Side-chain swaps in a minibinder against a TetR family transcriptional regulator

The target, a TetR family transcriptional regulator, has the sequence: MTSIRHNDGVLDAARDCVLAYGVRRTTLTDVARRAGVSRMTIYRRWPDVRTLVADLMTREWVRVVAGLDLSDPVRAVVAGVRGLREHPLWRKIVEADPELLVPYLLDRRGASHDAILEVLEPAVGDPARARAVLLVAQSFLLSAPTMLDPVTMDELDAELTALLEAYLGQLAERRQTLP

The starting design, a minibinder of 70 residues, has the sequence: PSSEEVKRLVARMAEHIDNPDVIARLERLARQGASPKEIRLAAIDAFENGEITAQEVAKALRVYYEFLRQ

The site is built mainly from two helical stretches of the target, Thr58 to Ala66 and Ala111 to Ala123, together with the loop from Leu68 to Ser71 and an N-terminal segment around Arg5. Target Val62, Ala66, Leu70, Ala115, Val119 and Pro122 offer nonpolar surface, while Arg63, Asp69, Glu118 and Glu121 supply charge. The starting binder meets this site with its third and fourth helices and the loop between them.

All structures here are predicted, and every verdict on binding is computed from them rather than measured. Each step makes one or two swaps in the binder and is judged against the parent sequence, the best design up to that point.

The first step examines Ile44→Val, and the prediction is enhanced binding. Both side chains rest against target Ala66 from the binder's third helix, so the contact survives the loss of a methyl group. Elsewhere, binder Thr53 gains a contact with target Ile4. The smaller residue may let the helix settle more comfortably, and Val44 enters the parent sequence.

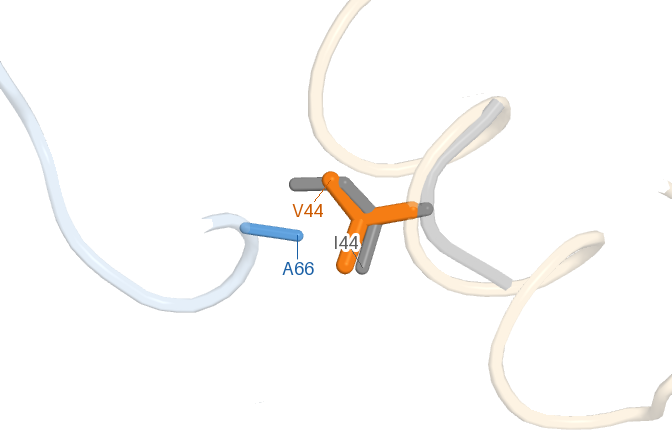
Ile44→Val beside target Ala66, with the old side chain in gray, the new one in orange and the target's residues in blue. Dashes in these pictures mark polar contacts in a single prediction; the text goes by what most predictions agree on, which may be fewer bonds.

When introduced into this binder, Arg40→Leu is predicted to impair binding severely. The arginine, also in the third helix, forms a salt bridge with target Asp69 and a hydrogen bond to the backbone of target Leu68. Leucine can make neither, and the variant cannot be placed reliably on the target. A nonpolar group probably suits this polar edge poorly, and Arg40 stays.

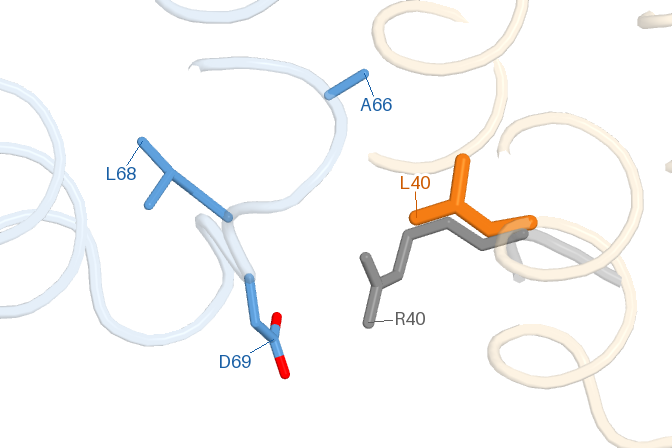
Arg40→Leu, laid onto the parent's pose, with target Ala66, Leu68 and Asp69.

Under Glu48→Phe, predicted affinity holds steady. The glutamate only grazes target Arg63 in the parent sequence, whereas the phenylalanine lies against it. Added contact at this third-helix position apparently brings no net benefit, and the swap is not kept.

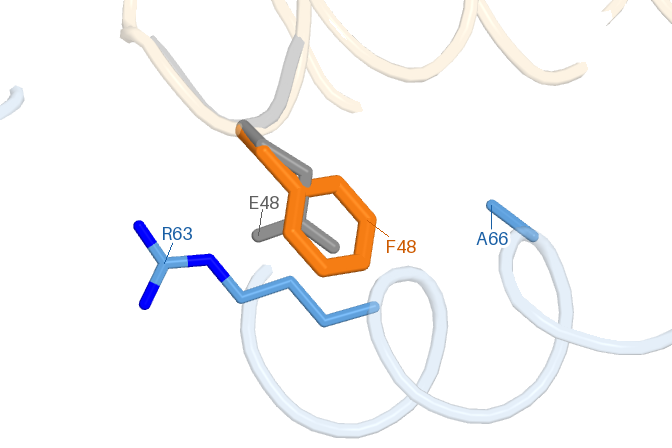
Glu48→Phe with target Arg63 and Ala66.

It would seem that Leu61→Trp with Arg62→Phe leaves predicted affinity far lower. In the binder's fourth helix, Leu61 sits against target Ala66 and Val119. Its neighbor Arg62 pairs with target Glu118 and Glu121, hydrogen-bonds to the Glu118 backbone and touches Pro122. With both replaced by aromatic residues, no dependable bound arrangement emerges. This step alone cannot apportion the loss, and both swaps are discarded.

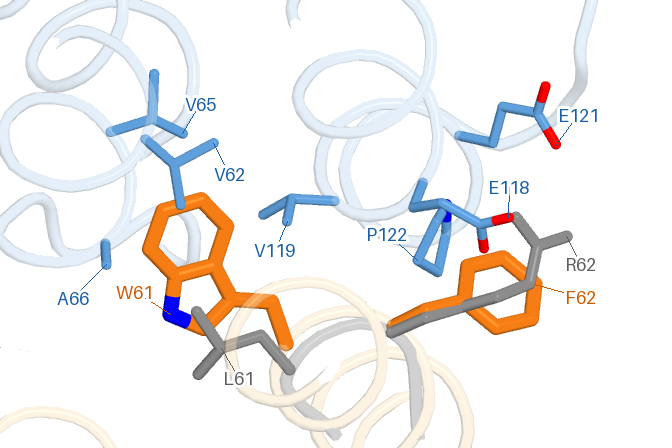
Leu61→Trp and Arg62→Phe, laid onto the parent's pose, with target residues including Ala66, Glu118, Val119 and Glu121.

For Leu61→Trp alone, the prediction is greatly reduced binding. The model again fails to seat the binder with any certainty, so this swap is damaging enough by itself. Tryptophan is hydrophobic but much larger than leucine, and the likely inference is that the space against target Ala66 and Val119 cannot hold it. Leu61 remains.

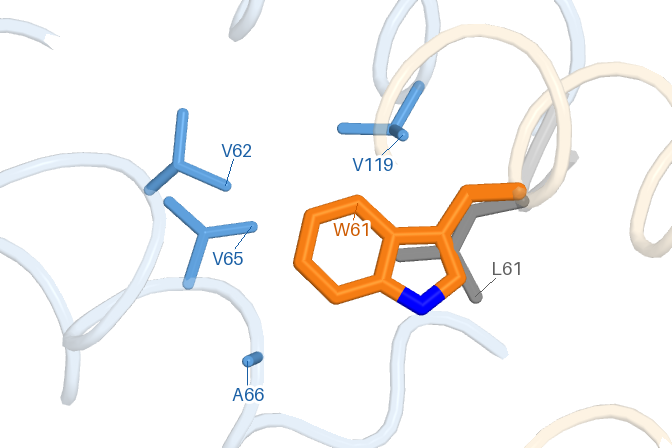
Leu61→Trp among target Val62, Val65, Ala66 and Val119.

Placed in the parent sequence, Arg40→Lys has essentially no effect on predicted binding. Lysine merely brushes target Leu68, giving up both the backbone hydrogen bond and the salt bridge to target Asp69. Read alongside the leucine variant, this suggests that a long, positively charged side chain matters more here than either particular bond. The parent sequence keeps arginine.

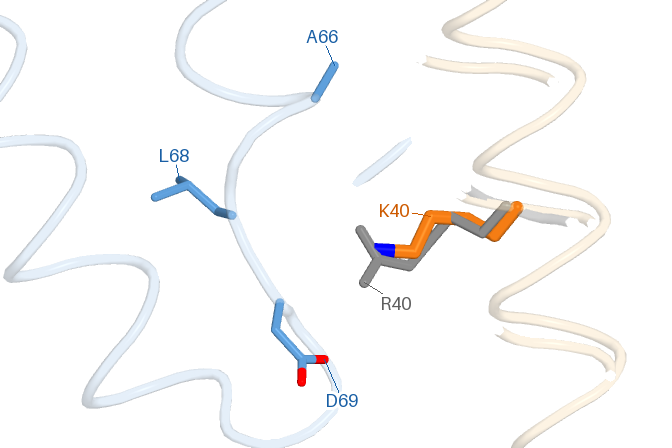
Arg40→Lys near target Ala66, Leu68 and Asp69.

With Gly50→Ala, computed affinity goes up. Glycine, in the loop between the binder's third and fourth helices, makes only glancing contact with target Ile4, Arg5 and Asp8, while alanine settles against Arg5 and Asp8. Its methyl group plausibly fills a small gap, and it may also restrain a flexible loop. Ala50 is carried forward.

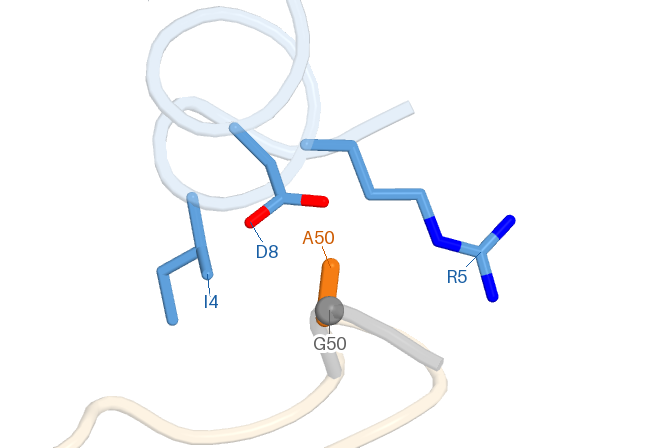
Gly50→Ala with target Ile4, Arg5 and Asp8.

Phe47→Tyr appears to leave modelled affinity much lower. From the third helix, the phenylalanine lies against target Arg59, Val62 and Arg63. Tyrosine keeps the latter two contacts but trades its packing against Arg59 for a hydrogen bond to that residue's backbone. The new bond may not repay the cost of stripping water from the hydroxyl and making room for it. Phe47 is retained.

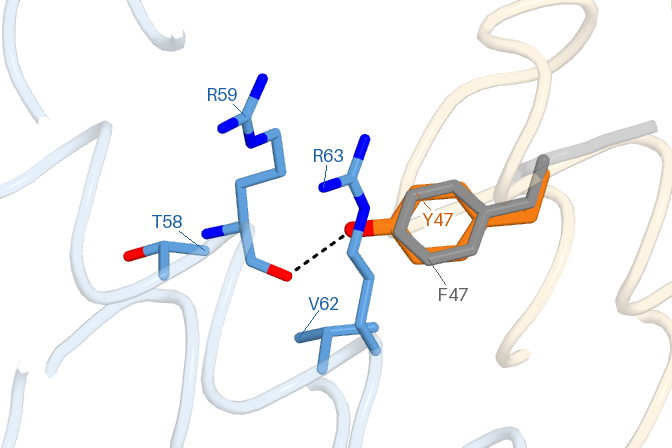
Phe47→Tyr with target Thr58, Arg59, Val62 and Arg63.

The next step pairs Asn49→Arg with Ala50→Gly, and the computed verdict is reduced binding. Binder Asn49 only skims target Arg5, and the arginine replacing it finds no lasting partner. Glycine meanwhile loosens the contacts with target Arg5 and Asp8. Undoing the earlier alanine gain could explain the decline, so the arginine's own effect is unknown. Neither swap is kept.

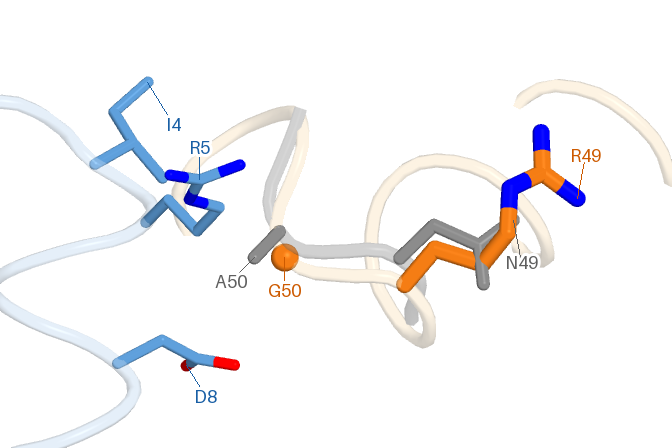
Asn49→Arg and Ala50→Gly near target Ile4, Arg5 and Asp8.

Introduced together, Ala54→Val and Ala58→Phe are predicted to impair binding greatly. Both lie in the binder's fourth helix. Valine touches target Val62 as alanine does, but phenylalanine extends beyond target Ala115 to Val62, Val65, Ala66 and Val119. The binder shifts: its Phe47 leaves target Arg59 and Val62 for Ala66, and its Ala50 loses target Asp8. The added bulk seems to push the binder out of its seat, although neither swap is tested alone. Both are set aside.

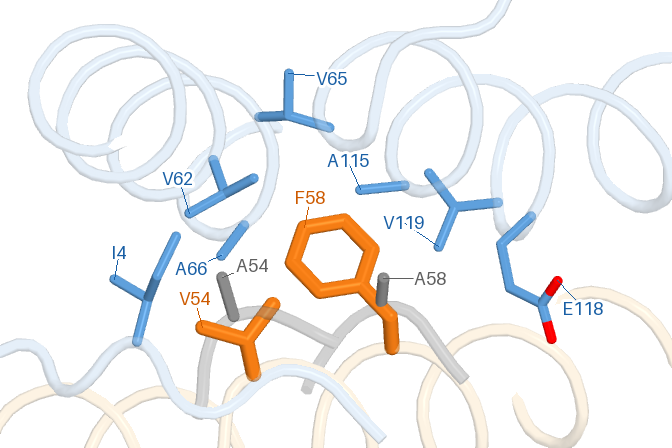
Ala54→Val and Ala58→Phe with target residues including Val62, Val65, Ala66, Ala115 and Val119.

Under Glu51→Asp and Arg62→Pro, expected affinity falls sharply. The aspartate, in the binder's loop, gains a salt bridge with target Arg5. The proline touches target Glu118, Val119 and Pro122 but lacks the arginine's salt bridges and backbone hydrogen bond, and proline within a helix tends to distort it. That makes it the more plausible cause, though the two swaps are not separated. The parent sequence is unchanged.

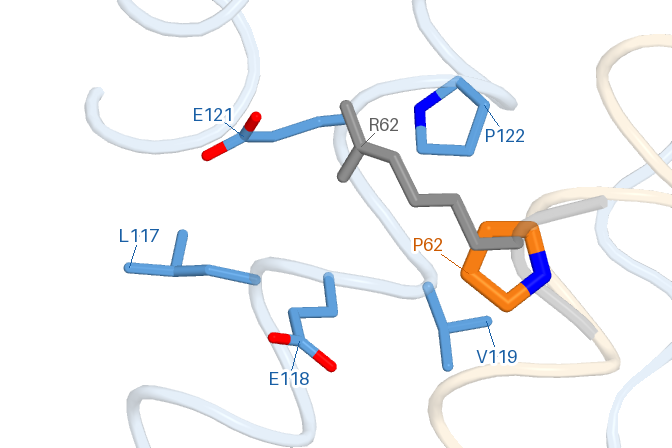
Arg62→Pro with target Leu117, Glu118, Val119, Glu121 and Pro122.

It would seem that Glu48→Asn leaves predicted affinity about where it was. The glutamate has no persistent contact in the current parent sequence, and asparagine scarcely reaches target Arg63. As with phenylalanine, the position appears tolerant, and the swap is not adopted at this step.

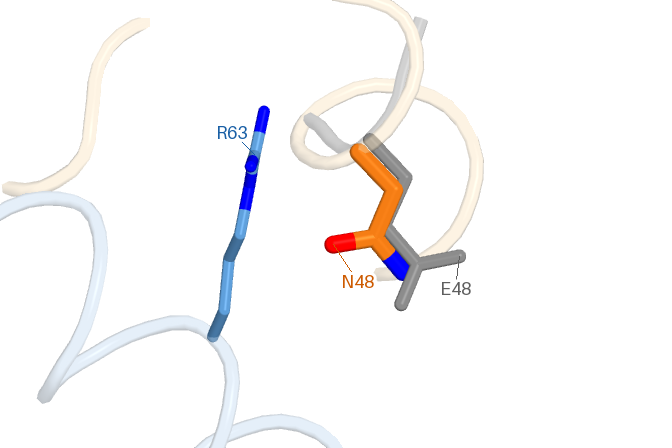
Glu48→Asn beside target Arg63.

For Val44→Met, the prediction is weaker binding. Methionine keeps the contact with target Ala66 and extends to Gly67. Since valine outranks both isoleucine and methionine, a compact side chain probably fits best where the helices approach each other. Val44 stays.

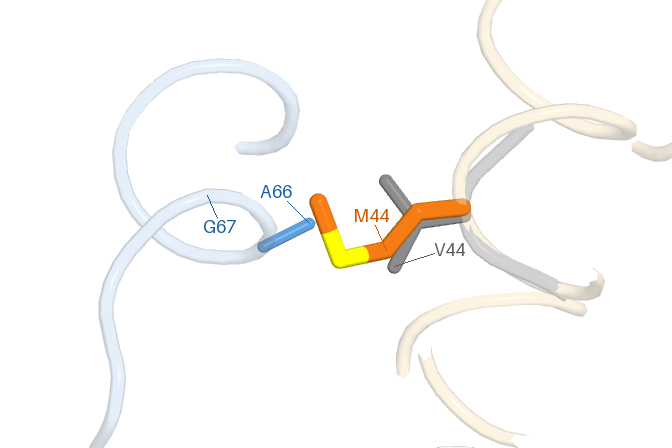
Val44→Met with target Ala66 and Gly67.

When made in this binder, Ala50→Leu is expected to impair binding heavily. Leucine still meets target Asp8 but loses alanine's contact with target Arg5. A spot that accepts a methyl group may be too tight, or too polar, for a larger hydrocarbon, and the swap is dropped.

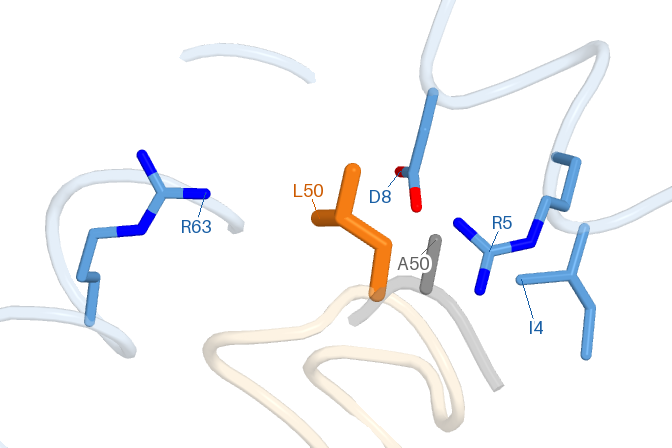
Ala50→Leu with target Ile4, Arg5, Asp8 and Arg63.

With Phe47→Met and Lys59→Glu, computed affinity goes down steeply. The variant has no trustworthy placement, so only the old contacts can be read. Methionine removes the ring that lies against target Arg59, Val62 and Arg63, while glutamate puts a negative charge where the binder's lysine lightly touches target Glu118. Either change could contribute, and neither is carried forward.

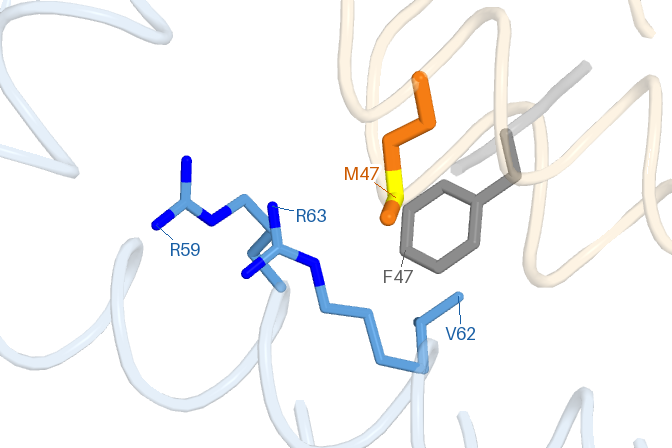
Phe47→Met with target Arg59, Val62 and Arg63.

Tyr65→Met would appear to leave predicted affinity far lower. From the fourth helix, the tyrosine hydrogen-bonds to the backbone of target Leu68 and Leu70 and nestles against Leu70, Val119 and Pro122. Methionine touches target Leu70, Pro122 and Ala123 but makes neither bond, and a new salt bridge between binder Lys59 and target Glu118 does not make up the difference. The target loop seems to favor a ring bearing a hydroxyl, and Tyr65 remains.

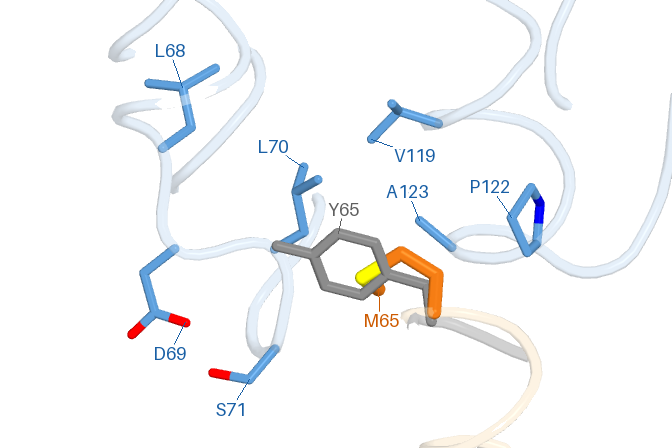
Tyr65→Met with target Leu68 to Ser71, Val119, Pro122 and Ala123.

Another step combines Glu48→Asn with Ala54→Pro, and the prediction is enhanced binding. Asparagine again only grazes target Arg63. Proline widens alanine's contact with target Val62 to include Thr58 and Arg59, although binder Arg40 loses its hydrogen bond to target Leu68. Because Glu48→Asn alone is neutral in the same parent sequence, the gain probably comes from proline. Binder position 54 lies at the start of the fourth helix, where proline is generally well tolerated, unlike position 62 in its middle. Both swaps are kept.

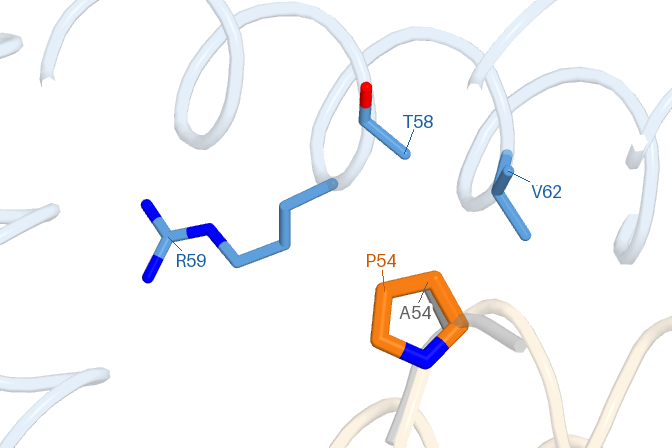
Ala54→Pro with target Thr58, Arg59 and Val62.

Introduced into this new parent sequence, Ala50→Ile is predicted to impair binding. Alanine here rests on target Asp8, and isoleucine reaches Ile4 and Arg5 as well, but binder Pro54 loses its contact with target Thr58. As with leucine, the larger side chain may crowd the loop, and Ala50 is retained.

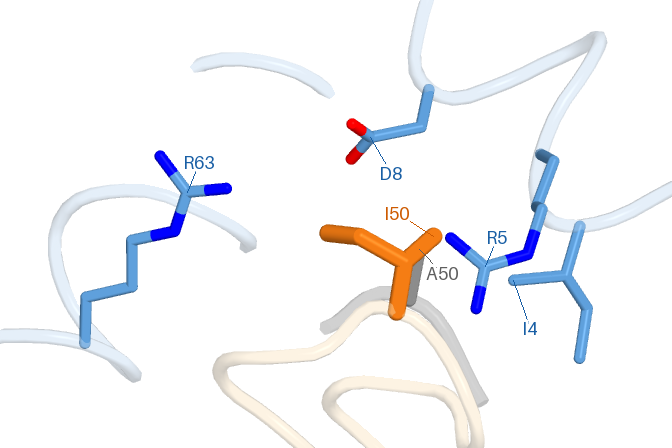
Ala50→Ile with target Ile4, Arg5, Asp8 and Arg63.

The best design of the series carries Ile44→Val, Glu48→Asn, Gly50→Ala and Ala54→Pro. It ranks far above the starting design in predicted binding, and its interface is modelled with confidence.

Its sequence is: PSSEEVKRLVARMAEHIDNPDVIARLERLARQGASPKEIRLAAVDAFNNAEITPQEVAKALRVYYEFLRQ

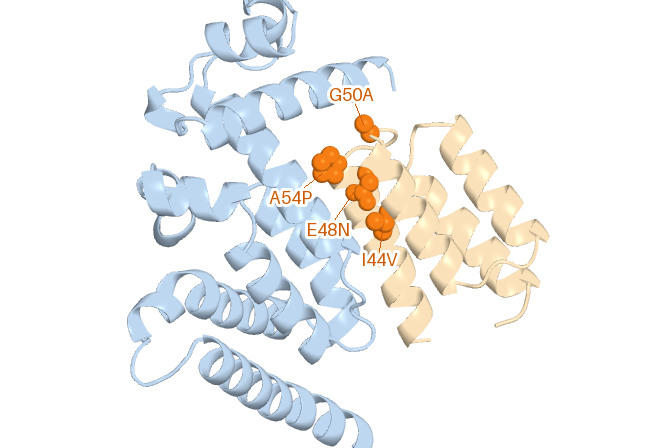
The whole final complex, with the target in pale blue, the binder in pale orange and the side chains that differ from the start as orange spheres.

Taken together, the predictions favor an interface carried by binder Phe47, Leu61 and Tyr65. These supply a plain aromatic ring against target Val62 and Arg63, a medium aliphatic side chain against target Ala66 and Val119, and a phenol that bonds to the backbone of target Leu68 and Leu70. Positive charge is favored beside the target's acidic residues: arginine or lysine at binder position 40, near target Asp69, and probably arginine at position 62, facing target Glu118 and Glu121, though that position is varied only in paired swaps.

Around these anchors the predictions prefer compact residues in the binder, with valine at 44, alanine at 50 and proline at 54, while position 48 accepts acidic, neutral polar and aromatic side chains alike. They disfavor leucine at 40, a hydroxyl on the ring at 47, glycine at 50 and extra bulk at 44, 50 or 61. On the less direct evidence of paired swaps, a large ring at 58 and a mid-helix proline at 62 are also best avoided. Across this site, the models favor side chains that fit the available space over those that simply touch more of the target.